A methionine lies near the middle of a largely helical face of the target, the co-chaperone DjlA N-terminal domain-containing protein from Myxococcota. Small and nonpolar side chains surround it, with polar and charged ones farther out. An 81-residue minibinder meets this face mainly through its first and third helices.

The target sequence is: MVRFTDAALARLRDRLQHRGERPSVVMPNASASTTQVLEAMHIVTEYGPLCEAMFLVMLADGRVKNVERDVLRGALRTLTDDRVRSNQIESMLDAAARNVAEHGFKARLDEVIHRLKGDPARAELTYVLAAAVAAADDKVVPEEQAVLDTLCEGLGLDEKRVLELMADFTRQA

The starting binder is: QSSYFDFIYDVYLQLIKNLYRNVRKKVKKRNRKRLDEFYRILMRLLKALKNSDNEAEKEIIIKKLKIAASLMADDLRRSRR

Computed backbone of the complex, before any changes:
């Protein structure tokens, strides 16, 4: 089981929340819109399981809160260097919600773990960012902690690498 | 069964439909037929993704979707006056 200090987790959450609160820029022309969609198609396959894991943490206590949504948006903007747009993130969240409604929470969590096991670096990223989402409203509630524990056990995370990754995210520039 | 590909399907469907809707009105009338042909190819690939029961085949279809979208983007860029 990997545990972060409260201070490190709060620093990451606050940084991501701040980045996620910013509005997206609207693209003005057809050529730019097509390029943006092509990039989004790559982002969806690259970060889809990560996005879905964060969504499942947000949903763990029954309701997705705006502050958690802001942290998630900040995470995806950080990972993609702002190349993902708000409407594309909302499309991913809508798809994640439909999948939970159709297949059930546990089935979606098991599938996400299965997809992430093949990519240890992505699994480590996912856990760190999901923990930041869980911390969005100051306390990680028991339902969210249960999802994080399931991710940690199911993904077989390396504690040293995960702690190094947290340090990288919280390092001052 | 495995619902990861349902997630990909749903997001790609939204992205492609929204792009087509927004772009079709902005291209010249003479270029709309070719745009419609690319859209039909993308929709056929999405249907194939939904209907496939083989994970390796689904991954190939996802690659084909990205290639087809890239070809459509190149066509739109070349079709400017």
């Amino acid at each position: 089981m990997v545990r972060f200090t409260d201070a490190a987790l709060a620093r990451l959450r606050d940084r991501l929340q701040h980045r996620g609160e910013r509005p997206s820029v609207v693209m003005p022309n057809a050529s730019a819109s097509t390029t943006q969609v092509l990039e989004a198609m790559h982002i969806v396959t690259e970060y889809g399981p990560l996005c879905e894991a964060m969504f499942l943490v947000m949903l763990a206590d029954g309701r997705v809160k705006n502050v958690e949504r802001d942290v998630l948006r900040g995470a995806l903007r950080t990972l993609t260097d702002d190349r993902v747009r708000s409407n594309q993130i909302e499309s991913m969240l809508d798809a994640a919600a439909r999948n939970v409604a159709e297949h059930g929470f546990k089935a979606r969590l098991d599938e996400v773990i299965h997809r992430l096991k093949g990519d240890p670096a992505r699994a480590e990223l996912t856990y760190v960012l999901a923990a930041a989402v869980a911390a969005a409203d100051d306390k990680v509630v028991p339902e969210e902690q249960a999802v994080l524990d399931t991710l940690c056990e199911g993904l077989g995370l390396d504690e040293k690498r995960v702690l190094e990754l947290m340090a990288d995210f919280t390092r001052q520039a | 069964q495995s619902s990861y590909f349902d997630f990909i399907y749903d997001v790609y469907l939204q992205l492609i439909k929204n792009l087509y809707r927004n772009v079709r009105k902005k291209v010249k009338k003479r270029n709309r037929k070719r745009l419609d042909e690319f859209y039909r190819i993308l929709m056929r690939l999405l249907k194939a993704l939904k209907n496939s029961d083989n994970e390796a085949e689904k991954e190939i279809i996802i690659k084909k979707l990205k290639i087809a979208a890239s070809l459509m983007a190149d066509d739109l860029r070349r079709s400017r006056r």

All structures and outcomes described here are computed predictions, and none has been tested by experiment. Edits are always to the binder, and each design is compared with the running best, initially the starting binder.

The first design carries F5W, replacing a helix 1 phenylalanine that rests against target R115. The edit is predicted to disfavor binding. Tryptophan only grazes R115, and binder L15, V23 and K66 each lose a packing contact, suggesting that the larger ring disturbs the fit.

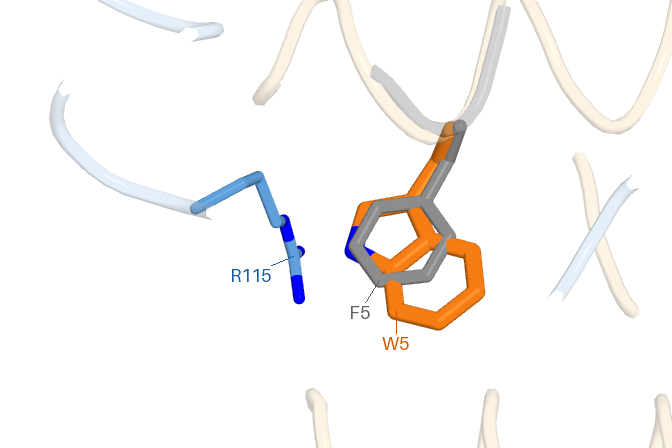
F5W beside target R115, with the old side chain in gray, the new one in orange and target residues in blue. Throughout, dashed lines are the polar contacts of just the one model drawn; the description keeps to bonds found in a majority of the models.

Y12L replaces a helix 1 tyrosine that packs against target M41 and V44 and hydrogen-bonds to the M41 backbone. The variant is predicted to be a far weaker binder than the running best. No reliable bound arrangement emerges. Leucine lacks both ring and hydroxyl, so it probably sacrifices packing and the hydrogen bond together.

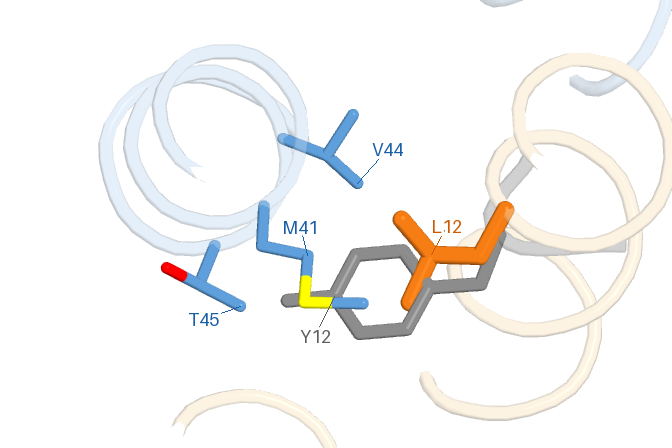
Y12L with target M41, V44 and T45.

In Y4I+E55D, the helix 1 tyrosine being replaced touches target P49, E111 and R115, and the helix 3 glutamate forms a salt bridge with R115. The predicted outcome for binding is essentially no change. I4 still packs on P49 and R115 and makes a backbone hydrogen bond to E111, while D55 keeps the bridge. The main interactions thus appear preserved, but neither edit is carried forward.

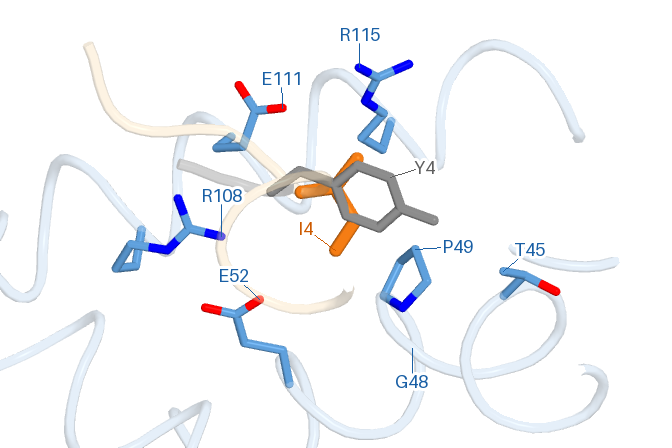
Y4I with target P49, E111, R115 and their neighbors.

F7L alters a helix 1 ring that lies on target G48, M92, A95 and A96. The edit strongly disfavors binding in the prediction, and the binder finds no dependable placement. Glycine and alanines leave room for a broad, flat side chain, which branched leucine probably cannot imitate.

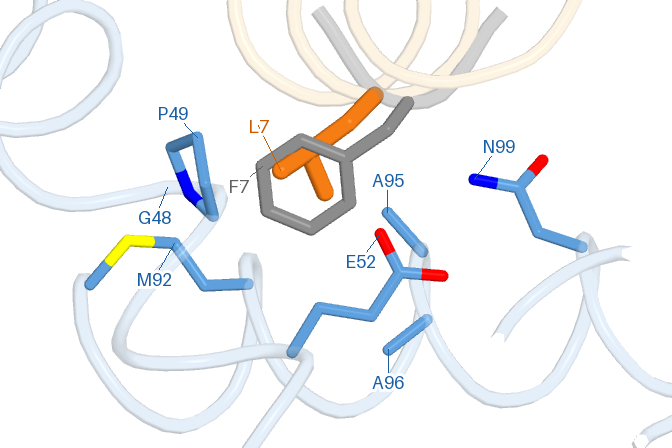
F7L among target residues including G48, M92, A95 and A96.

Y4I+L19E again replaces the tyrosine on target P49, E111 and R115, now along with a helix 1 leucine lying on target S33, T34 and V37. This variant is predicted to be a stronger binder and becomes the running best. I4 packs on P49 and R115. E19 retains the leucine's packing and adds hydrogen bonds to S33 and T34, including the T34 backbone. A carboxylate suits these hydroxyl-bearing residues, although neither edit is tested alone and the gain belongs to the pair.

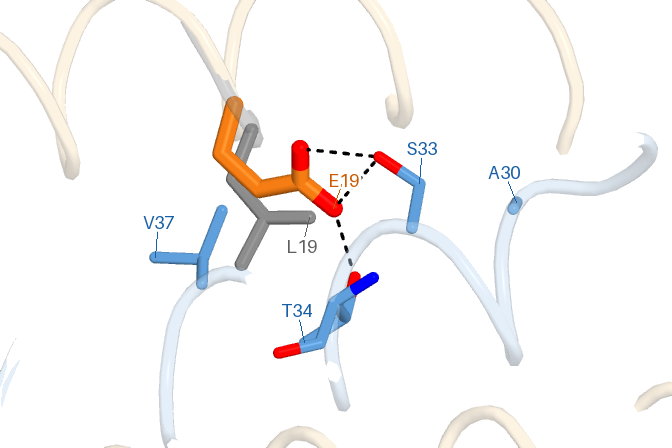
L19E with target A30, S33, T34 and V37.

V23L enlarges a helix 1 valine that touches target A30. The computed outcome is a decline in binding. Leucine packs on target T34 instead, and binder E19 loses its hydrogen bonds to that residue, so the added bulk may crowd the polar contact.

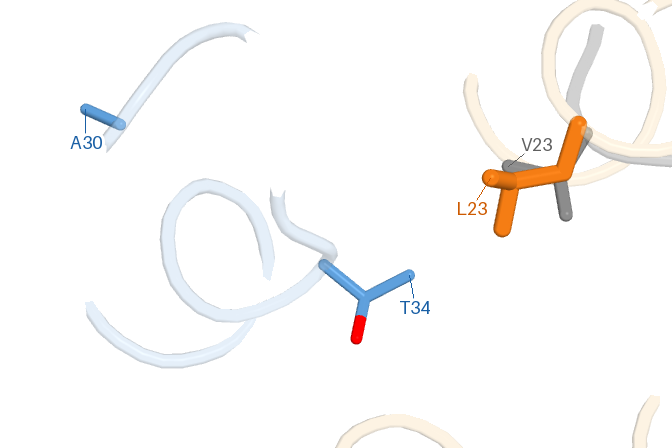
V23L with target A30 and T34.

I4N puts an amide in place of the isoleucine on target P49 and R115. This edit is predicted to disfavor binding. N4 touches R115 and makes a backbone hydrogen bond to E111, but leaves P49, and binder E59 loses its salt bridge to R115. Tyrosine and isoleucine both cover the proline, which seems to prefer a nonpolar surface.

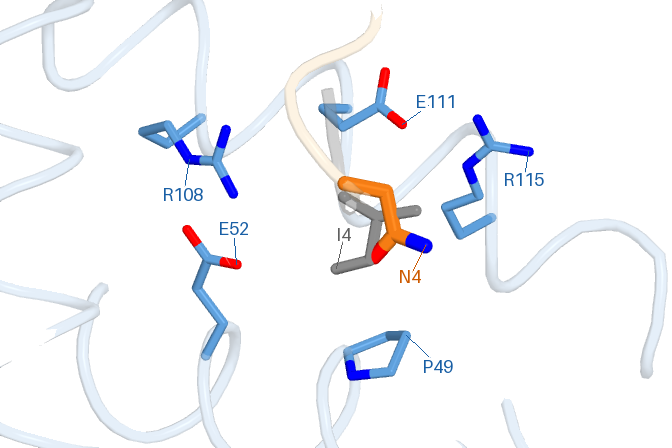
I4N with target P49, E52, R108, E111 and R115.

L76T shortens a helix 3 leucine that packs against target T34. Set against the running best, the variant is modelled as a weaker binder. Threonine scarcely reaches T34, and binder E19 loses a hydrogen bond there. The leucine may help seat this end of the interface.

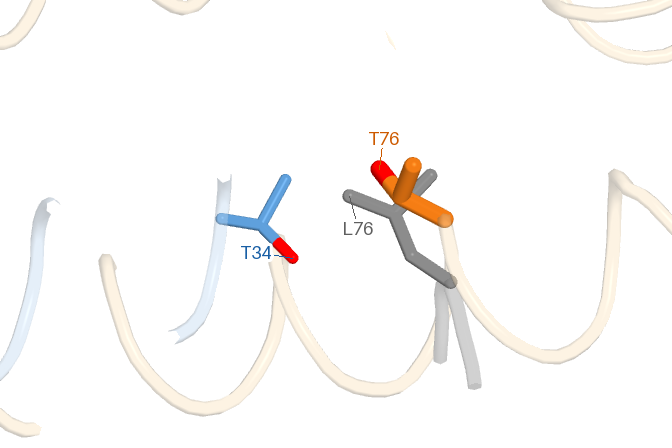
L76T beside target T34.

F7H changes the ring that, in the running best, contacts target G48, E52, M92, A95 and A96. The predicted result is a steep decline in binding, with no trustworthy pose. Histidine is flat but smaller and more polar. Taken with F7L, this suggests that the patch needs both the breadth and the nonpolar character of phenylalanine.

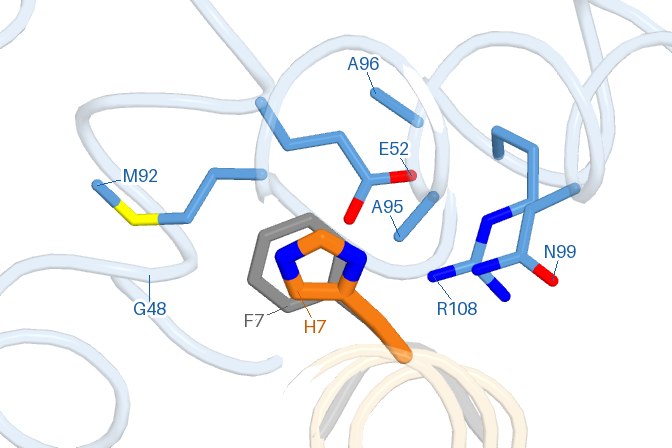
F7H, laid onto the earlier design's pose, among target residues including G48, E52, M92, A95 and A96.

Y12F removes only the hydroxyl from the tyrosine that packs on target M41 and V44 and bonds to the M41 backbone. The edit disfavors predicted binding. F12 packs on M41, V44 and T45 but cannot make the bond, and binder E19 also loses some contact. Because the penalty is milder than for leucine, ring and hydroxyl probably both contribute.

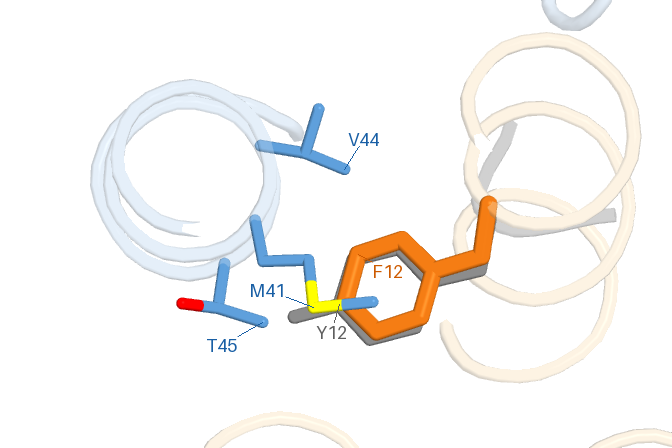
Y12F with target M41, V44 and T45.

L76S places a serine where leucine meets target T34. The variant is expected to bind more weakly than the running best. S76 has no lasting target contact, and binder E19 loses hydrogen bonds to S33 and the T34 backbone. As with threonine, a short polar side chain seems unable to support this region.

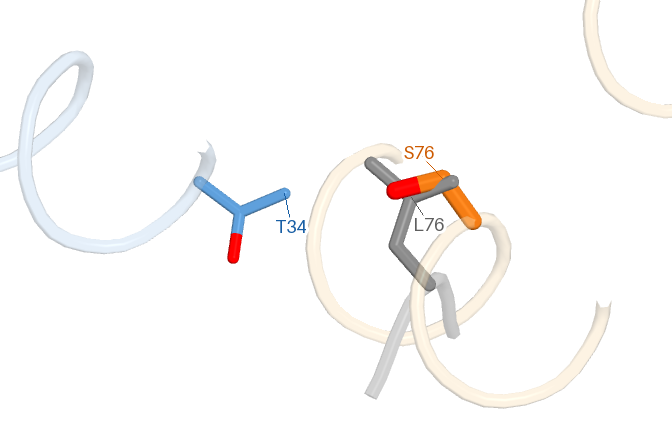
L76S beside target T34.

S70A edits a helix 3 serine that only brushes target L38 in the running best. The computed outcome is no appreciable change in binding. Alanine packs on L38, but the contact is presumably too small to matter, and the serine stays.

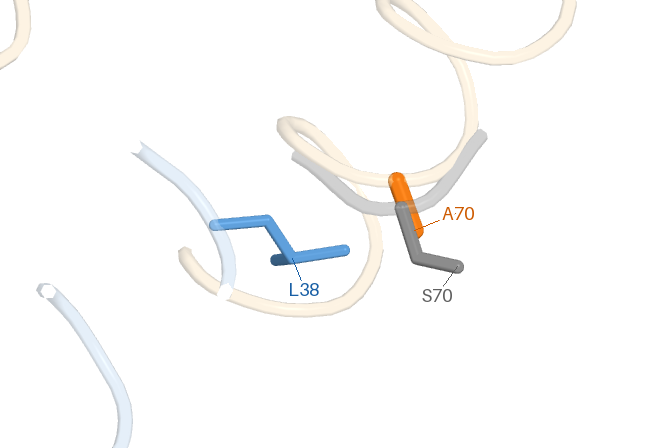
S70A beside target L38.

L65N replaces a helix 3 leucine that has only marginal contact with target M41. The edit is predicted to disfavor binding severely, and no credible complex is obtained. So slight a contact does not explain the loss. The leucine may instead help hold the binder's own helices together.

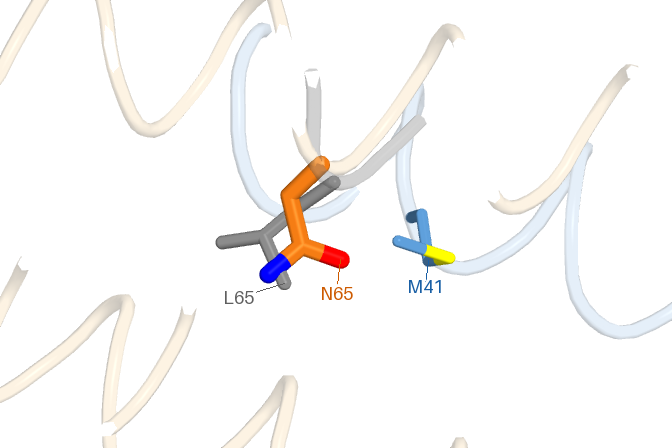
L65N beside target M41.

A69F puts a ring in place of a helix 3 alanine that touches target M41. The variant is predicted to bind more strongly and becomes the running best. F69 spreads across T34, V37, L38 and M41, and binder I16 now meets M41 too. The ring probably covers nonpolar surface that alanine leaves unused.

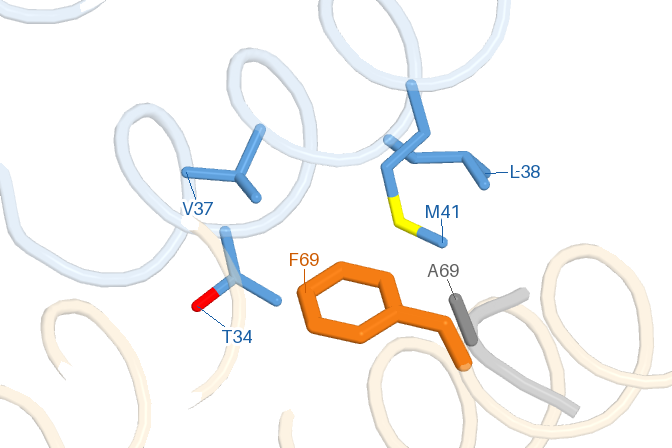
A69F with target T34, V37, L38 and M41.

D10M exchanges a helix 1 aspartate that forms a salt bridge with target R98. Predicted binding is about the same. M10 packs on A95, R98 and N99, perhaps making up for the lost charge pair, and the aspartate is retained.

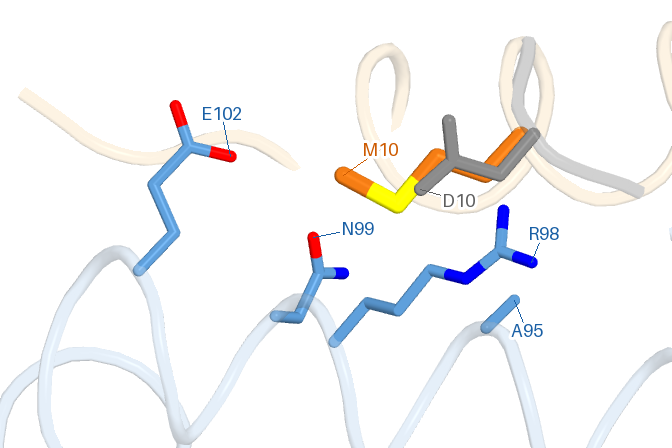
D10M with target A95, R98, N99 and E102.

K64Q removes the charge from a helix 3 lysine with no persistent target contact. The edit is predicted to favor binding and joins the running best. Q64 makes no steady contact either, while binder Y12 and K26 lose packing on target T45 and A30, respectively. The contacts do not explain the gain.

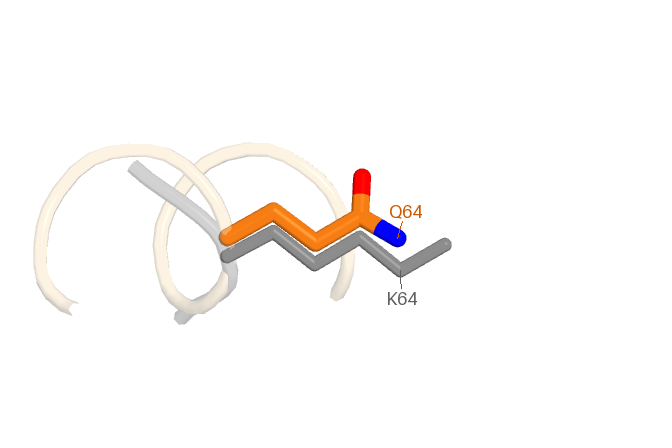
K64Q, with no target residue close enough to be drawn.

L15I+E55D alters the helix 1 leucine on target A40, M41 and Q88 together with the glutamate paired with target R115. The variant is modelled as a roughly equivalent binder and is not kept. I15 shifts to V37, and D55 this time makes no stable contact. The salt bridge may be dispensable, though the two edits could offset each other.

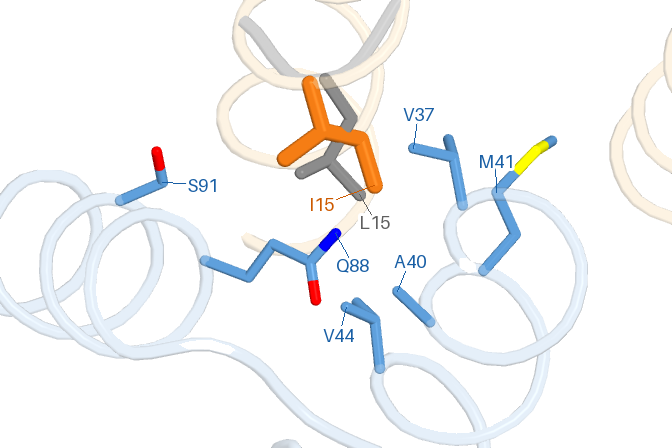
L15I with target V37, A40, M41, V44, Q88 and S91.

V11I+E19A changes two helix 1 residues, the valine on target V44 and M92 and the glutamate bonded to target S33 and T34. The predicted outcome is a large decline in binding. I11 adds contact with A95, while A19 touches only V37, and binder D10 and L15 lose some packing. The missing hydrogen bonds are a plausible cause, but crowding by isoleucine cannot be excluded.

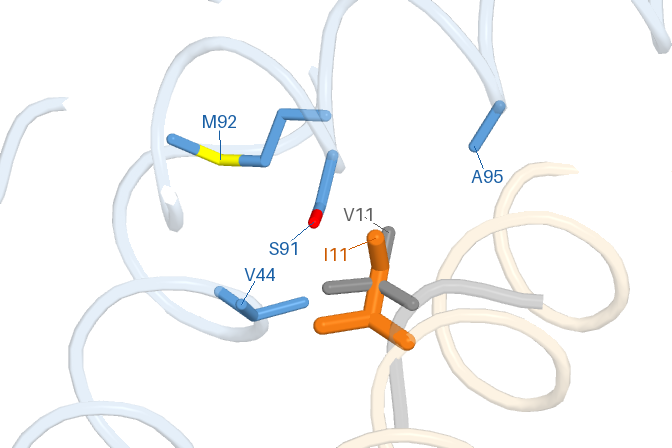
V11I with target V44, S91, M92 and A95.

The best design overall is Y4I+L19E+K64Q+A69F. It is predicted to bind far better than the starting binder, and its interface is modelled with confidence.

Its sequence is: QSSIFDFIYDVYLQLIKNEYRNVRKKVKKRNRKRLDEFYRILMRLLKALKNSDNEAEKEIIIKQLKIAFSLMADDLRRSRR

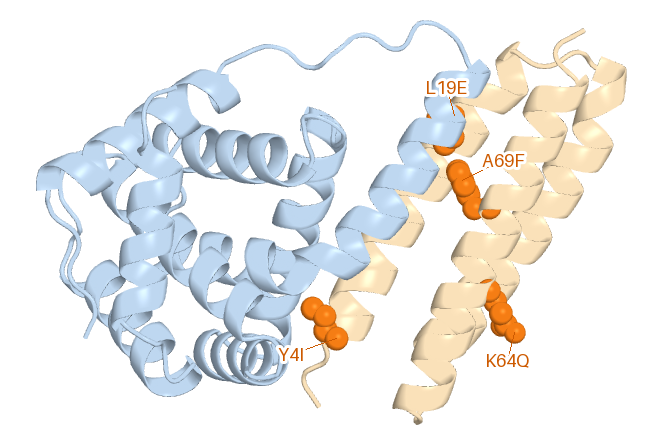
The whole final complex, with the target in pale blue, the binder in pale orange and side chains that differ from the start as orange spheres.

For this target, the predictions favor an interface built on aromatic side chains. Binder position 7 needs phenylalanine over target G48, M92, A95 and A96. Position 12 does best with tyrosine, packing on target M41 and V44 and bonding to the M41 backbone, and position 69 benefits from phenylalanine across target T34, V37, L38 and M41. At one end of the site, they favor glutamate at binder position 19 against target S33 and T34, on evidence from paired edits, supported by valine at 23 and leucine at 76. At the other, binder position 4 wants nonpolar surface against target P49. Leucine at 65 and glutamine at 64 are also preferred, for reasons the contacts leave open, while positions 10, 15, 55 and 70 appear to tolerate the substitutions tried. The predictions argue against leucine at 7 or 12, histidine at 7, extra bulk at 5 or 23, and small polar side chains at 4, 65 or 76.